# A nanobody against S-ribosylhomocysteine lyase

A protein surface that mixes strands with loops poses a chemical problem: a binder must cover nonpolar side chains while replacing the hydrogen bonds that polar groups make to water. The surface here belongs to S-ribosylhomocysteine lyase from a Candidatus Bathyarchaeota archaeon. All structures and effects described are computed predictions, assessed at the interface, and none is measured.

Target: MQLESFSLDHTKIKAPYVRLSKRVAVPGSSYEISTFDFRLRTPNTELLTPKVTHSLEHLFAVALRAEFEEHQRDLQVLDVSPMGCRTGYYLTVLNPAGALPLSRATEAVRAMLPEALEIRELPGARLEMCGAYREHDFEQAREEIVRLTREEIVSLEKPPLLG

Starting nanobody: QVQLQESGGGVVGPGGSLRLACAFSGRDSRIVFKAWFRQTPGEERDFVAAISEDGDLTSYGDFVEGRFTITRDNAKNTVNLQMNFLKPEDTADYYCAAIVLLRGGTLYTYWGQGTQVTVSS

Co-folded model of the target and the binder:
Amino acid sequence: MQLESFSLDHTKIKAPYVRLSKRVAVPGSSYEISTFDFRLRTPNTELLTPKVTHSLEHLFAVALRAEFEEHQRDLQVLDVSPMGCRTGYYLTVLNPAGALPLSRATEAVRAMLPEALEIRELPGARLEMCGAYREHDFEQAREEIVRLTREEIVSLEKPPLLG
Amino acid sequence: QVQLQESGGGVVGPGGSLRLACAFSGRDSRIVFKAWFRQTPGEERDFVAAISEDGDLTSYGDFVEGRFTITRDNAKNTVNLQMNFLKPEDTADYYCAAIVLLRGGTLYTYWGQGTQVTVSS
């Protein structure tokens, strides 16, 4: 058995991109759970800081959900979580089987970025920040999103694999 | 750990109705889907119905043909299956399930103990 992440050659991939990491059928149902890798920084290069990572997690969780609720009501964002390496995020979506090909997921990621810039106050920060508001870096997170809107985010259909 | 307890099974005539309930105790924030399955002896479990934890997304097995309805009662922490127009082929053990999303997109399932439904003339 091979774990999909162990077969990926991280030294040959340039960010930013979206790729399909995994699809798992929900047993017996017409739904599947799709996990996408949204990579913001090229692996083994400059990493996001922990504060920026935390701020972006909140911004993406709100913006991606808004994008799907507005355009695809039969989809549900289950999770937006940072990668341990702080170069990207796993986006986990509950979708009808076949309804969320990688190209559509990439379009949603592209569309959510300007929407995330419209957010004036970090979602959930008020509930978390009774005296702890320094866990975020909202300004640098916004600058990262601005950078991403200026780049072509690739739909990485065939990621390079370790041979 | 989450525990699932089914209730509401029994014996009913063809065309009759039953309402199954699944009570949940314990907590697991990773649950994404709650479902009903059924099983007859010697066969694999068949999917009956599912409802998403955070929304109103539902799915039904083809054999349901509009006869069953899955609902969630957040106040009682239950998931219910209303079964109408029951047929002898609906006779089975019915199992409640909770589907957990693990890190990396792997699924894990909590299962209940099952409740028998028998449809006989």

Numbering is sequential along each chain, not by antibody convention. Each step mutates the baseline, the best nanobody so far.

## The CDR3 and CDR2 loops

The first step is L101N in CDR3. The starting design has no reliable placement on the target, so the leucine has no assignable partners. The amide is expected to weaken binding. The variant is equally hard to place, leaving the cause open.

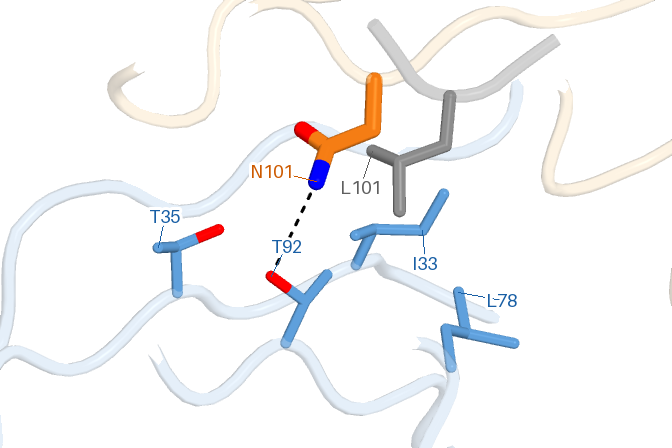
L101N near target I33, T35, L78 and T92, with the old side chain gray, the new one orange and target residues blue, as in all close-ups. Here and below, any dashes link polar atoms that lie close in one sampled model; the discussion ignores those that don't recur across predictions.

L107Y exchanges another CDR3 leucine, its contacts also unknown, for an aromatic ring. If it is applied, predicted binding goes down. No dependable complex emerges to explain why.

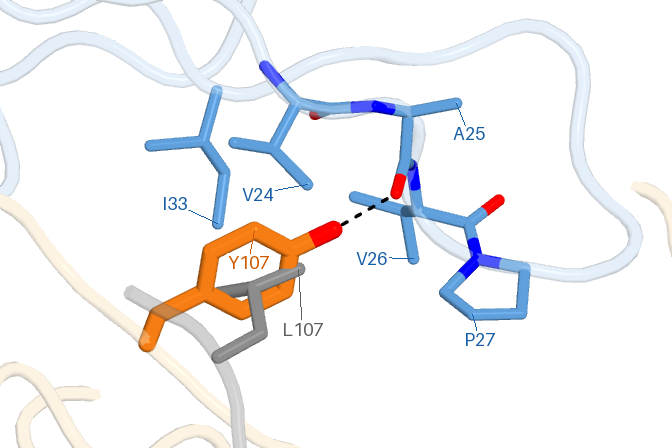
L107Y near target V24, A25, V26, P27 and I33.

S59M lengthens a CDR2 serine with no established partners. Modeling suggests that binding stays about the same. The placement remains uncertain, and the baseline stands.

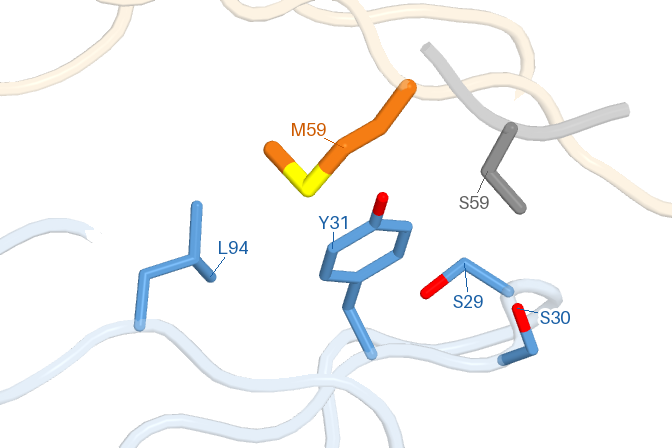
S59M near target S29, S30, Y31 and L94.

G104I and L107M together alter two CDR3 residues whose contacts are still undefined. The pair is expected to weaken binding. Its position is unresolved, and neither mutation can be singled out.

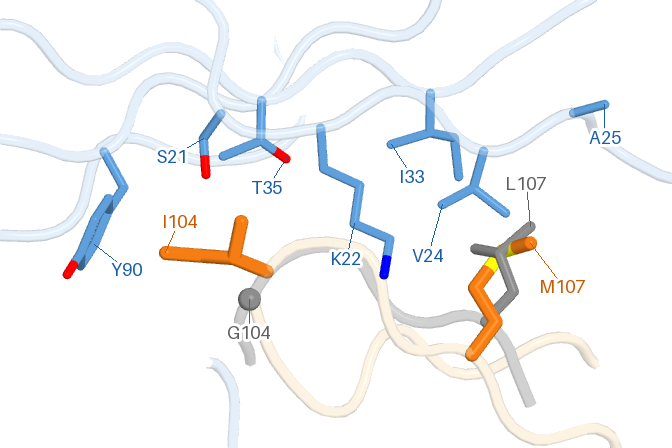
G104I and L107M near target K22, V24, I33 and T35.

T106D puts a negative charge in CDR3, replacing a threonine with no assigned partner. With it, predicted binding goes up, and it enters the baseline. The complex now has a credible arrangement, with D106 forming a salt bridge to target K22. This charge pair plausibly anchors the loop.

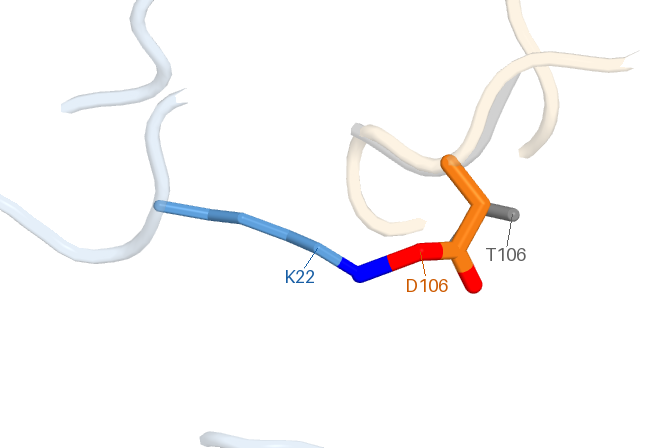
T106D beside target K22.

## The target's strands and adjoining loops

L107I reshapes a leucine that now rests against target V24 and I33. The model suggests looser binding than the baseline, and the defined arrangement disappears. Since isoleucine is similarly nonpolar, shape probably matters here.

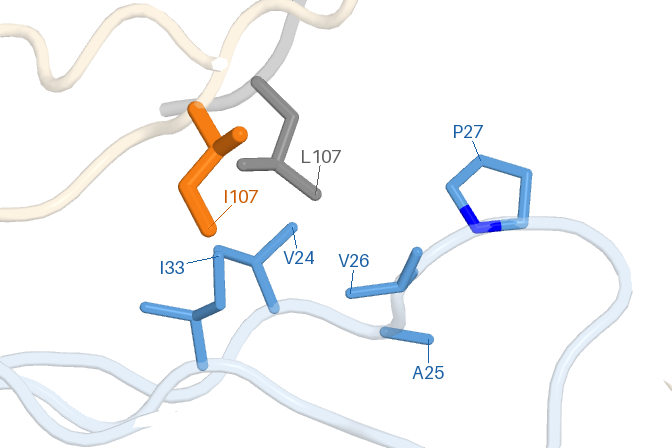
L107I near target V24, A25, V26, P27 and I33.

S59L comes with G104S. Binder S59 touches target S29 and Y31 and hydrogen-bonds to target S30, including its backbone, while binder G104 grazes target K22. The pair is expected to weaken binding, and it cannot be placed reliably. Leucine lacks serine's hydroxyl, but either mutation could be responsible.

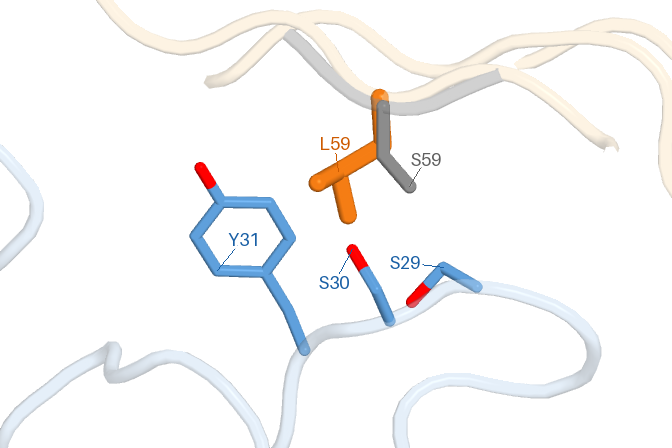
S59L overlaid on the earlier design's pose, near target S29, S30 and Y31.

S59Q and L107M alter that same serine and the leucine against target V24 and I33. If both are applied, predicted binding falls sharply, with no clear complex. Glutamine may be too long to reproduce serine's hydrogen bonds, although the mutations are confounded, and S59M made little difference before a pose was established.

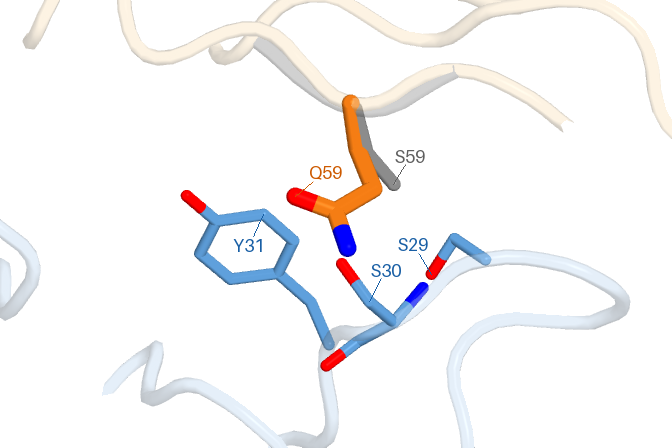
S59Q overlaid on the earlier design's pose, near target S29, S30 and Y31.

V32L enlarges a CDR1 valine touching target L78, while L101V shortens the leucine lying across target I33, L78 and T92. Modeling suggests that the pair loosens binding. The placement becomes uncertain, perhaps because moving bulk between these positions spoils their shared fit around target L78.

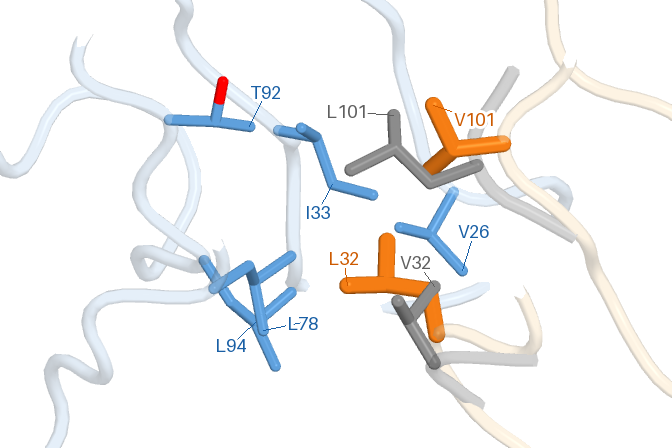
V32L and L101V overlaid on the earlier design's pose, near target I33, L78 and T92.

I99Q makes a CDR3 residue polar where it only brushes target V26 and P27. It is expected to weaken binding greatly, and no convincing complex remains. Such slight contacts do not explain the loss; the isoleucine may support the loop's own conformation.

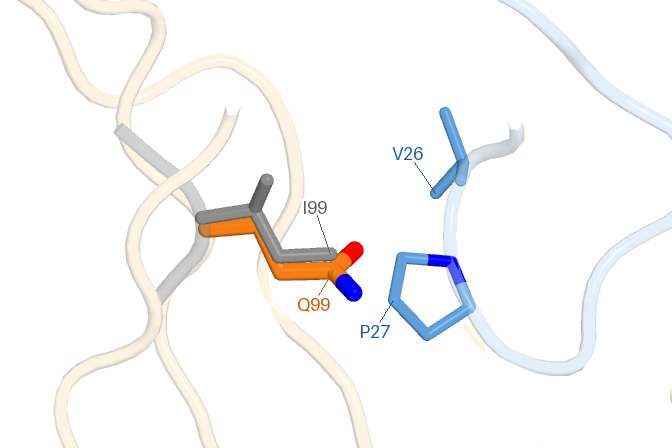
I99Q near target V26 and P27.

L57T is paired with G105I. In CDR2, L57 nestles among target Y31, D74, Q76 and L94, while binder G105 skims target K22, V24 and T35. With both mutations, predicted binding goes down and the pose is unresolved. Threonine offers less nonpolar surface, but added bulk at 105 could also contribute.

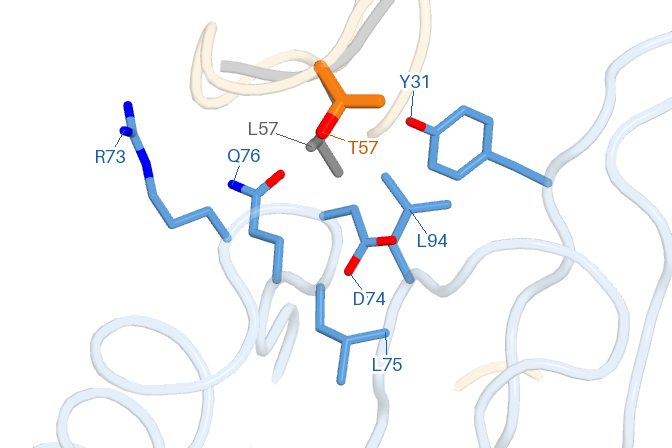
L57T overlaid on the earlier design's pose, near target Y31, D74, Q76 and L94.

## Around target Y31 and the neighboring strands

D56R reverses the charge of a CDR2 residue with no persistent target contact. The modeled complex suggests much tighter binding, and the mutation joins the baseline. R56 hydrogen-bonds to the backbone of target R73 and L75, probably because its long side chain brings donors to carbonyls that aspartate cannot satisfy. Binder L57 also gains target L75, while binder L101 loses target L78 and T92.

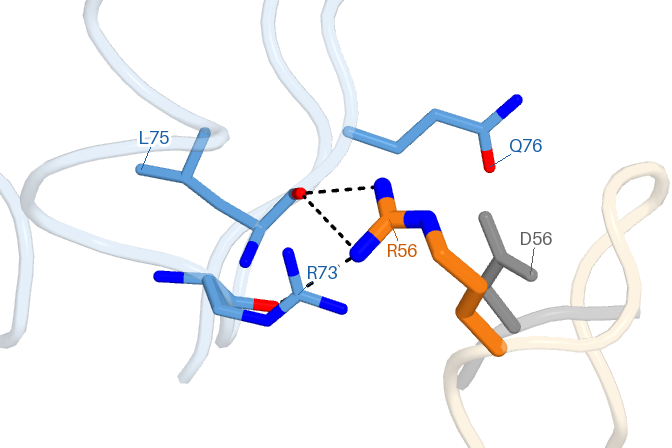
D56R near target R73, L75 and Q76.

F33M and G105D arrive together. In CDR1, F33 lies against target V26, Y31 and L94; binder G105 only grazes target K22 and V24. The pair is expected to strengthen binding, and both are carried forward. M33 keeps the same partners, while D105 rests against target K22 and hydrogen-bonds to target T35. Another acid near the lysine is chemically reasonable, but the gain cannot be assigned to either mutation alone.

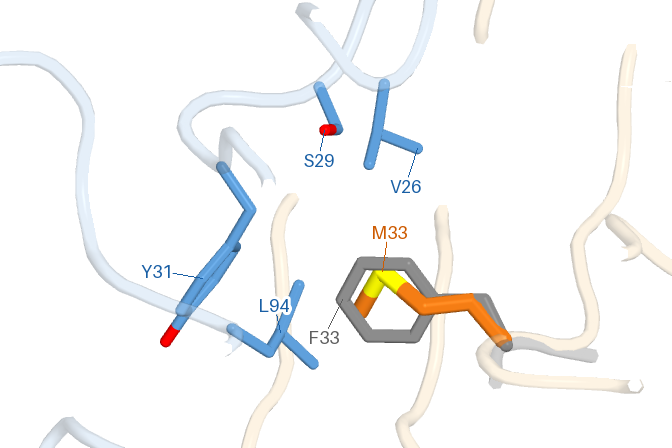
F33M near target V26, S29, Y31 and L94.

L57I moves the branch of the leucine touching target Y31, D74, L75 and L94. If it is applied, predicted binding goes down. Isoleucine keeps those partners, but binder M33 loses target Y31 and binder S59 loses target S29. Branching closer to the backbone may displace these neighbors.

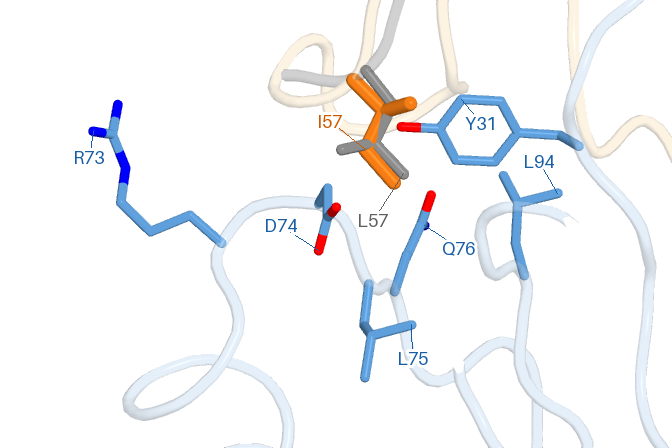
L57I near target Y31, D74, L75 and L94.

L57Y places an aromatic ring among the same target residues. Modeling suggests much looser binding, and the nanobody no longer settles into a clear position. The ring is probably too large; together with the threonine and isoleucine variants, this points to a site fitted to leucine's shape.

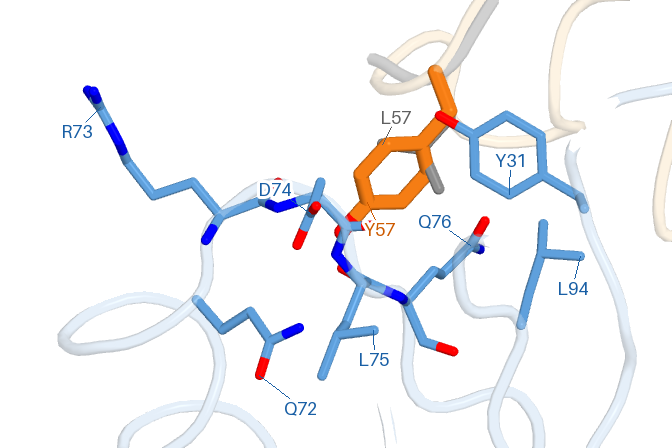
L57Y overlaid on the earlier design's pose, near target Y31, D74, L75 and L94.

L107H introduces a polar ring where the leucine now touches target V24. It is expected to weaken binding greatly. H107 meets target P27 instead, and binder D105 loses both target K22 and T35. Binder V32 trades target L78 for I33, and binder L101 picks up target V24. The interface apparently shifts, consistent with leucine fitting better than any replacement tried here.

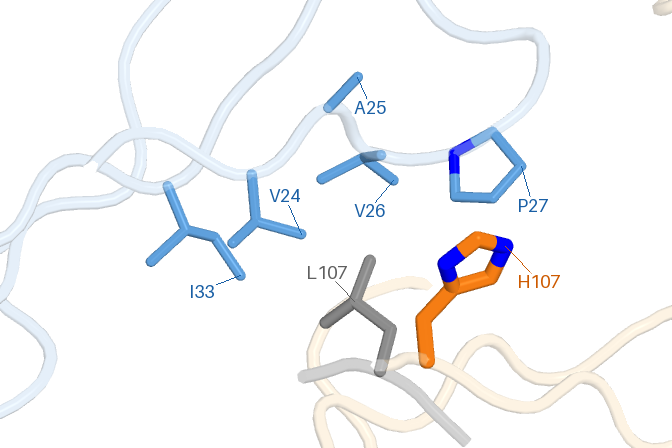
L107H near target V24, A25, V26, P27 and I33.

## The interface as a whole

The best design carries F33M, D56R, G105D and T106D. It is predicted to bind far better than the start, although confidence in its interface is only moderate.

Final nanobody: QVQLQESGGGVVGPGGSLRLACAFSGRDSRIVMKAWFRQTPGEERDFVAAISEDGRLTSYGDFVEGRFTITRDNAKNTVNLQMNFLKPEDTADYYCAAIVLLRGDDLYTYWGQGTQVTVSS

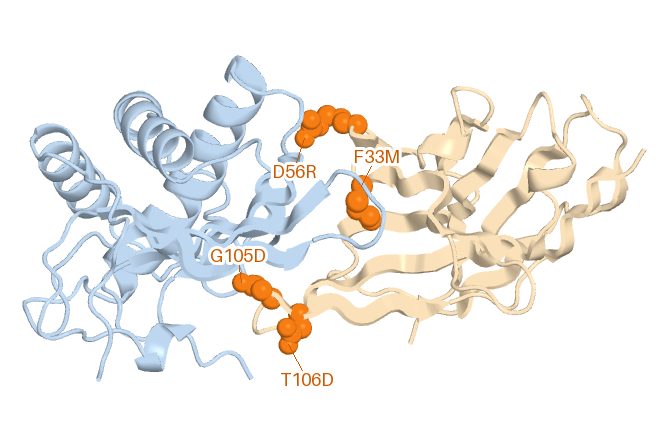
The final complex, with the target pale blue, the binder pale orange and side chains that differ from the start shown as orange spheres.

The predictions favor two polar anchors. One is an acid at binder 106 for target K22, accompanied by D105 reaching target T35. The other is a long hydrogen-bond donor, arginine at binder 56, for the backbone of target R73 and L75.

Between them, the models favor closely fitted nonpolar side chains: binder L57 and M33 around target Y31 and L94, and binder L107 on target V24. Binder V32 and L101 cover target L78 and I33, respectively, and framework F47 meets target G28 and S29. A small hydroxyl at binder 59 suits target S30, though the evidence comes from paired mutations.

The predictions argue against rings or isoleucine at binder 57 and 107, and against polar amides at 99 and 101. On this target, they favor preserving the shape of the nonpolar contacts while pairing the polar groups around them.